An antibody Fv against an anti-sigma factor antagonist

The most distinctive residue of this site is an aspartate on one of the target's strands, a negative charge lying between a glycine-containing loop and a patch of hydrophobic side chains. The target is an anti-sigma factor antagonist, or possibly one domain of it. All structures and binding outcomes here are computed predictions, with no assay behind them.

Target: MATDTAHTRGPTTPAEPGRNVVRVSGEMDLEHAEELRASLRAALTRAPAGSDVVVDLQNSSFCDSSGLNVLLSARLWALERGQNLILAAPSHQMIRILELTEADRLFTYVPGIPG

Starting Fv: VH: DVQLQESGPSLVKPSQTLSLTCSVTGDSITNDAWSWIRKFPGNRLEYMGYVSYNGDTYYNPSLKSRISITRDTSKNQYYLDLNSVTTEDTATYYCANRNIDYWGQGTLVTVSA VL: DIVLTQSPATLSVTPGNSVSLSCRASQSISFSLHWYQQKSHESPRLLIKFASYLESGIPSRFSGSGSGTDFTLSINSVETEDFGMYFCQQSNNNPRTFGGGTKLEIK

Numbering runs sequentially along each chain and follows no antibody scheme. That aspartate is target D52, which starts out hydrogen bonded to light-chain S32 and S91. The light chain also covers the target's C-terminal stretch, while the heavy chain meets the helix carrying R75 to R81. Each variant is built on the running best and compared with it.

1. Light-chain F31→Y adds a hydroxyl to a CDR-L1 ring that rests on target V54 and P114. Computed binding goes down sharply, and the starting design stays the running best. The variant has no reliably predicted pose, so its contacts can't be read. One possibility is that this hydrophobic spot has no room or partner for a hydroxyl.

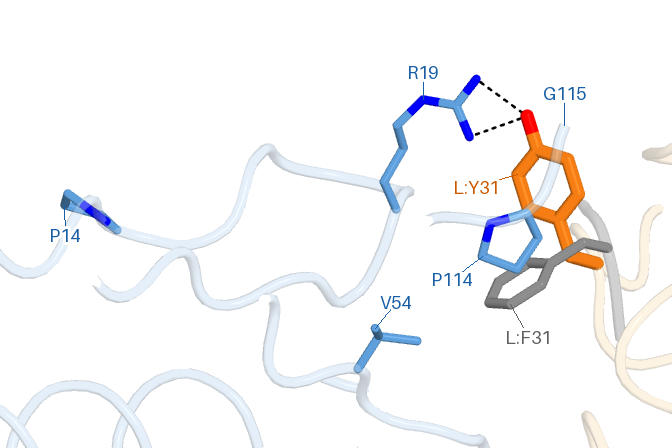
Light-chain F31→Y near target V54 and P114, with the old side chain gray, the new one orange and target residues blue. Here and below, any dashes link polar atoms that lie close in one sampled model; only those that persist from model to model count as bonds in the text.

2. Heavy-chain D32→F replaces a CDR-H1 aspartate that only grazes target R75 and L79. The mutation is predicted to boost binding and becomes the running best. The new ring packs against target L106, although heavy-chain R98 loses its packing on L79. Phenylalanine probably buries hydrophobic surface that the short, charged aspartate leaves unused.

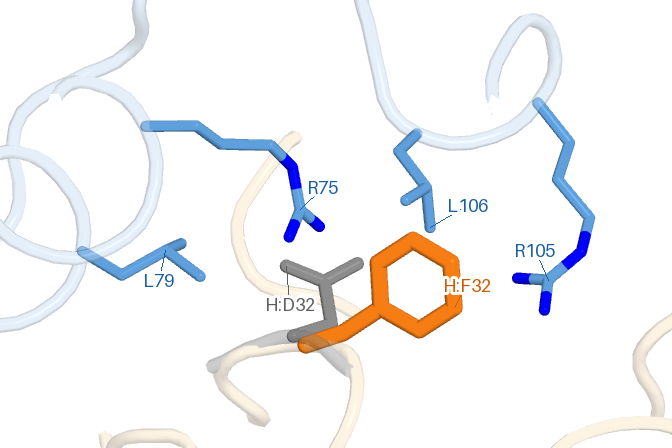
Heavy-chain D32→F with target R75, L79, R105 and L106.

3. Light-chain Y53→I changes a CDR-L2 tyrosine that lies across target V110, P111 and P114 and hydrogen bonds to the G112 backbone. Computed binding goes down. Isoleucine keeps V110 and P111 but gives up P114 and the hydrogen bond. This loop seems to need both the reach of the ring and its polar tip.

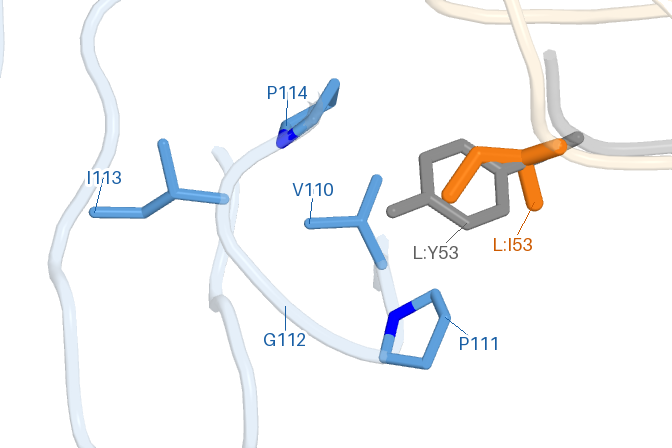
Light-chain Y53→I beside target V110, P111, G112 and P114.

4. Light-chain N92→Y enlarges a CDR-L3 residue in faint contact with target N20, P48, G50 and S51. This is predicted to diminish binding, so it is dropped. The tyrosine packs on target G18, in the N-terminal stretch. That region may be too flexible to repay a large side chain, but the contacts don't settle the cause.

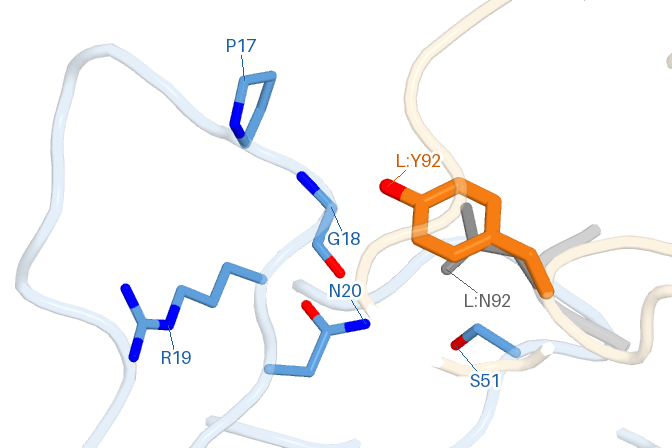
Light-chain N92→Y with target G18, N20 and S51.

5. Light-chain N93→S/R96→W makes two changes in CDR-L3. N93 brushes target P48, A49 and G50, and R96 hydrogen bonds to the G50 backbone. Computed binding goes up by a large margin, and both mutations enter the running best. S93 is as peripheral as the asparagine, W96 keeps the bond to G50, and light-chain S91 loses its backbone hydrogen bond with target D52. Those contacts don't account for the gain. A rigid indole might offer the same hydrogen bond at less cost than a flexible, charged arginine, but neither mutation is tested alone.

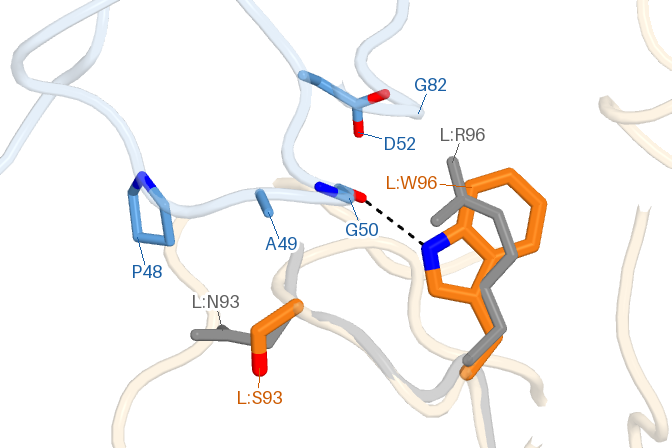
Light-chain N93→S/R96→W with target P48, A49, G50 and D52.

6. Heavy-chain A33→T/light-chain S30→A alters two marginal positions, with A33 just reaching target L79 and S30 skimming G18 and R19. The pair is predicted to diminish binding and is set aside. T33 hydrogen bonds to the L79 backbone, A30 packs on target P17, and heavy-chain Y50 gains a bond to the target R81 backbone. The added contacts leave the decline unexplained, and either mutation could be responsible.

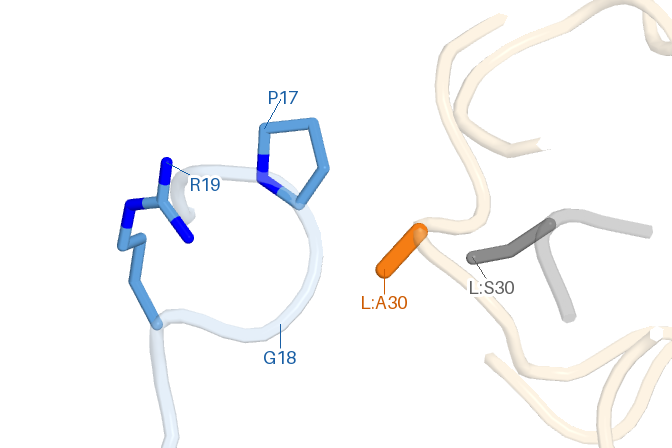
Light-chain S30→A with target P17, G18 and R19.

7. Heavy-chain Y50→L removes a CDR-H2 tyrosine that sits on target G82 and hydrogen bonds to its backbone. Down goes computed binding, and by a long way. Leucine makes no lasting contact with the target, and heavy-chain R98 shifts its packing from G82 to N84. Glycine leaves its backbone exposed, which likely suits a flat ring with a hydroxyl much better than a shorter, branched side chain.

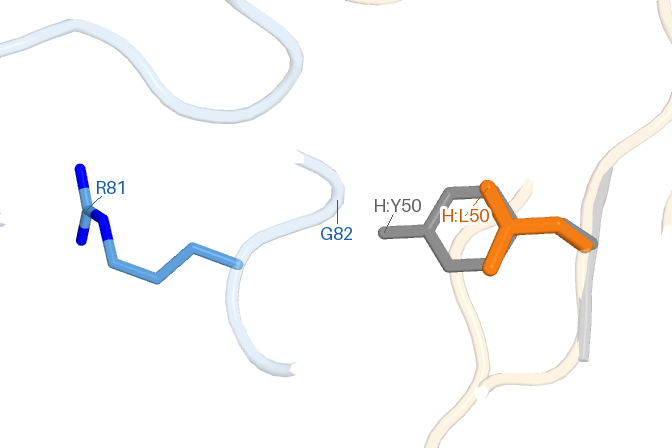
Heavy-chain Y50→L next to target R81 and G82.

8. Light-chain N94→V changes a CDR-L3 residue whose backbone now hydrogen bonds to that of target A49. Computed binding goes up, making this the running best. Valine keeps the bond and adds packing on A49, while light-chain W96 settles against target G50. Heavy-chain R98 gains a hydrogen bond to the G50 backbone and trades packing on G82 for N84. A compact hydrophobic side chain plausibly fits the alanine better and helps seat the whole loop.

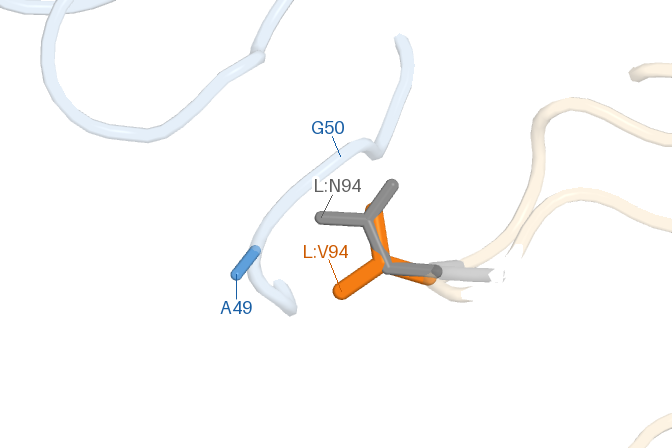
Light-chain N94→V with target A49 and G50.

9. Heavy-chain Y50→F/S52→W changes the tyrosine bonded to the target G82 backbone and the serine bonded to the L79 backbone. Together they are predicted to diminish binding greatly. No trustworthy pose emerges. Both hydroxyls are gone and tryptophan adds considerable bulk, so lost hydrogen bonds and crowding are both plausible causes.

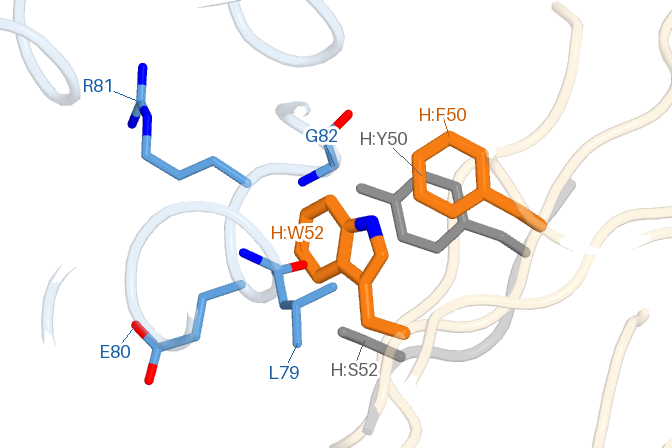
Heavy-chain Y50→F/S52→W near target L79, E80, R81 and G82.

10. Heavy-chain Y53→W/light-chain K49→S pairs a CDR-H2 mutation with a framework one. Y53 packs on target L76, L79 and E80 and hydrogen bonds to E80, whereas K49 hardly reaches target Y109. Computed binding holds about level, and the running best stands. W53 covers the same residues but bonds to the L76 backbone instead, and S49 has no stable contact. Heavy-chain N54 picks up packing on E80, and heavy-chain R98 a salt bridge with target D52. The helix appears to accept another aromatic, unless the two mutations offset each other.

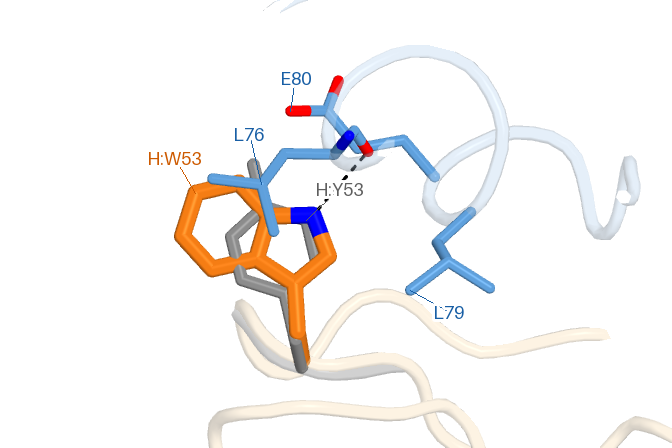
Heavy-chain Y53→W against target L76, L79 and E80.

11. Heavy-chain A33→F/light-chain S30→H puts rings where A33 grazes target L79 and S30 now brushes E16 and R19. The result is a steep fall in computed binding. F33 packs on L79 and G82, H30 hydrogen bonds to R19, and heavy-chain N99 bonds to target N84. However, heavy-chain R98 loses its bonds to the target G50 and G82 backbones. Added bulk may displace R98, though the loss can't be assigned to either mutation.

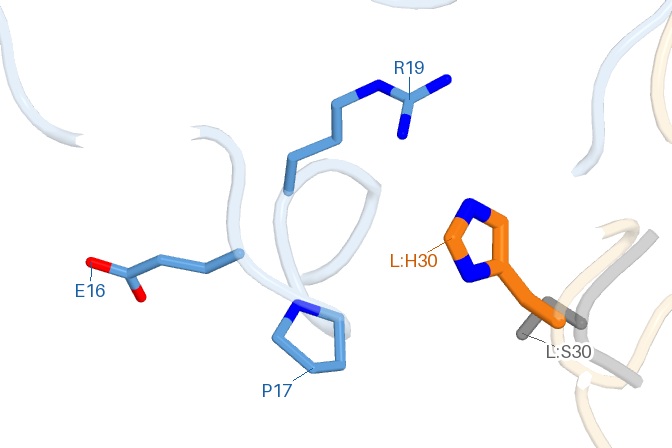
Light-chain S30→H with target E16, P17 and R19.

12. Heavy-chain F32→L revisits the ring that packs on target L106. With leucine there, computed binding goes down, so phenylalanine stays. L32 misses L106 and only skims target R75 and R105. As with the original aspartate, the side chain seems too short, suggesting that hydrophobicity alone is not enough.

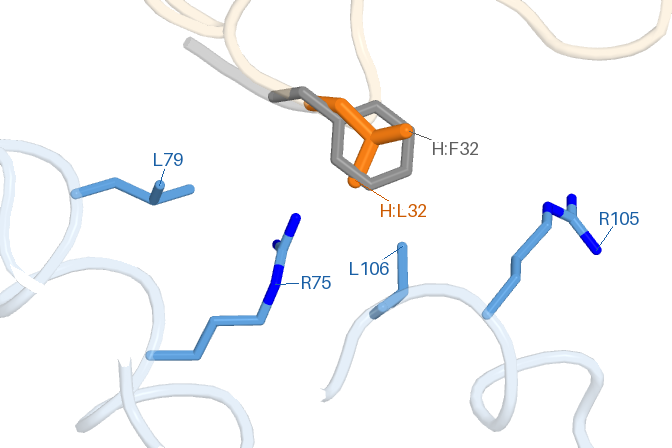
Heavy-chain F32→L with target R75, L79, R105 and L106.

13. Heavy-chain S52→G/light-chain Y53→L changes the serine bonded to the target L79 backbone and the tyrosine spanning V110, P111, G112 and P114. This variant is predicted to diminish binding substantially. The glycine loses the serine's bond, and leucine, like isoleucine earlier, keeps only V110 and P111. Heavy-chain R98 and N99 gain polar contacts, but heavy-chain F32 leaves target L106, heavy-chain Y53 loses its bond to E80, and light-chain F31 comes off D52. Losing hydroxyls on both chains may shift the whole Fv, with each mutation's share unknown.

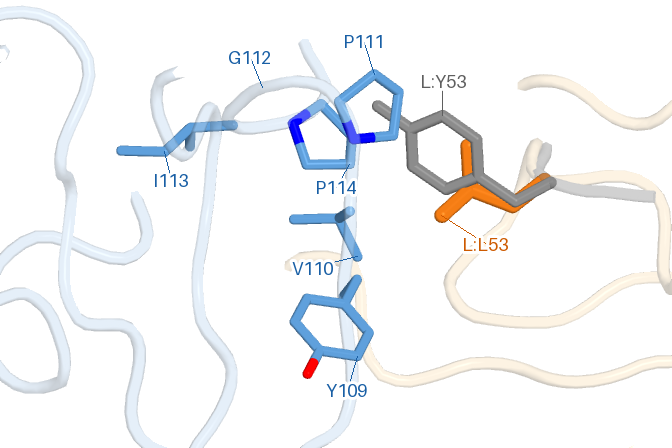
Light-chain Y53→L beside target V110, P111, G112 and P114.

14. Heavy-chain F32→L/light-chain F31→L replaces the ring on target L106 and the ring now touching D52, V54 and P114. Computed binding goes down markedly. L32 makes only glancing contact with target R75 and L79, and L31 retains just P114. The fall is larger than for F32→L alone, which suggests that light-chain F31 matters in its own right.

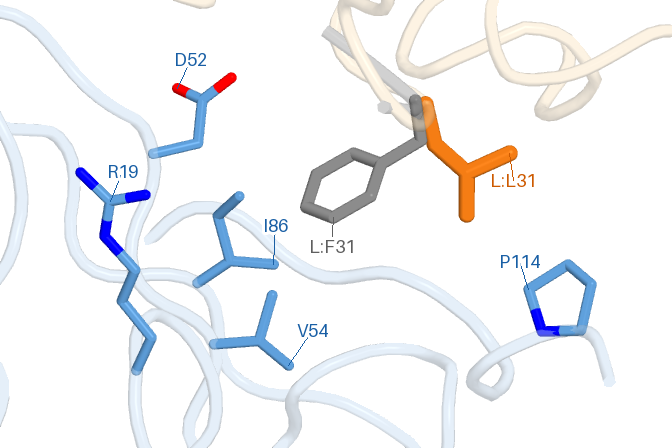
Light-chain F31→L with target D52, V54 and P114.

15. Heavy-chain Y53→R swaps the ring that covers target L76, L79 and E80, and bonds to E80, for a positive charge. It is predicted to diminish binding severely. Arginine keeps that packing and forms a salt bridge with E80, but its neighbors rearrange. Heavy-chain Y50 moves its hydrogen bond from the target G82 backbone to that of R81, heavy-chain S52 loses its bond to L79, and light-chain F31 leaves D52. An exposed salt bridge probably can't make up for a ring that holds CDR-H2 in register.

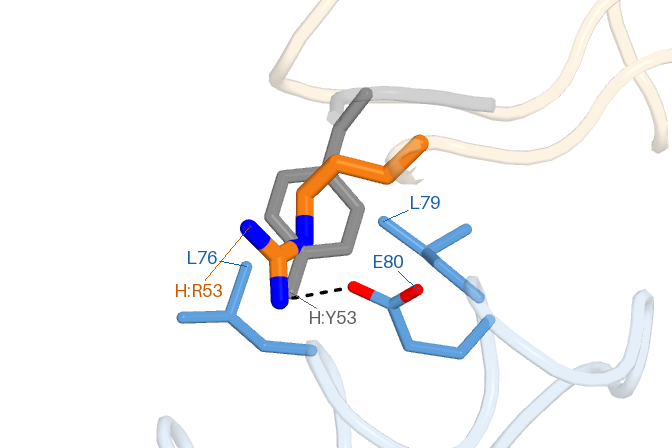
Heavy-chain Y53→R against target L76, L79 and E80.

The overall best is variant 8, carrying heavy-chain D32→F and light-chain N93→S/N94→V/R96→W. Its interface is confidently modelled, and its computed binding is far above that of the start.

Final Fv: VH: DVQLQESGPSLVKPSQTLSLTCSVTGDSITNFAWSWIRKFPGNRLEYMGYVSYNGDTYYNPSLKSRISITRDTSKNQYYLDLNSVTTEDTATYYCANRNIDYWGQGTLVTVSA VL: DIVLTQSPATLSVTPGNSVSLSCRASQSISFSLHWYQQKSHESPRLLIKFASYLESGIPSRFSGSGSGTDFTLSINSVETEDFGMYFCQQSNSVPWTFGGGTKLEIK

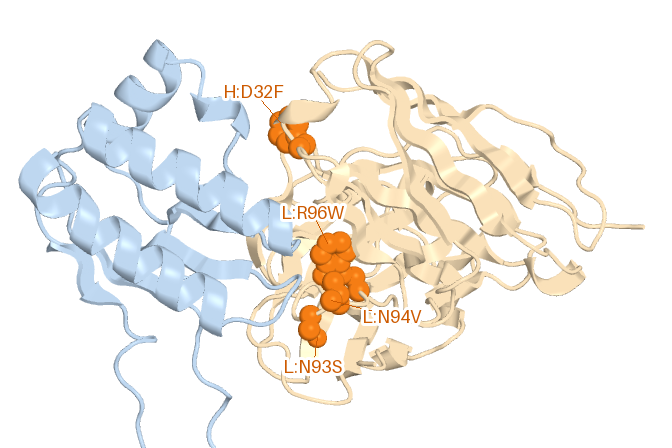
The final complex, with the target pale blue, the binder pale orange and the side chains that differ from the start as orange spheres.

The predictions favor aromatic rings on this target's hydrophobic patches: phenylalanine at heavy-chain 32 for L106, phenylalanine at light-chain 31 for V54 and P114, and tyrosine or perhaps tryptophan at heavy-chain 53 for L76 and L79. Where target backbone is exposed, they favor hydroxyls, with tyrosines at heavy-chain 50 and light-chain 53 for G82 and G112, and probably serine at heavy-chain 52 for L79. The target's A49 and G50 suit light-chain V94 and W96, the latter tested only together with S93. Light-chain S32, S91 and F50 around target D52, and the salt bridge from heavy-chain D27 to target R105, appear in both the starting and final designs but are never varied.

The predictions argue against replacing these rings with aliphatic side chains, adding a hydroxyl at light-chain 31, or giving up the heavy-chain 53 ring for a salt bridge. Variants that reach for new contacts with the target's N-terminal stretch also come out worse.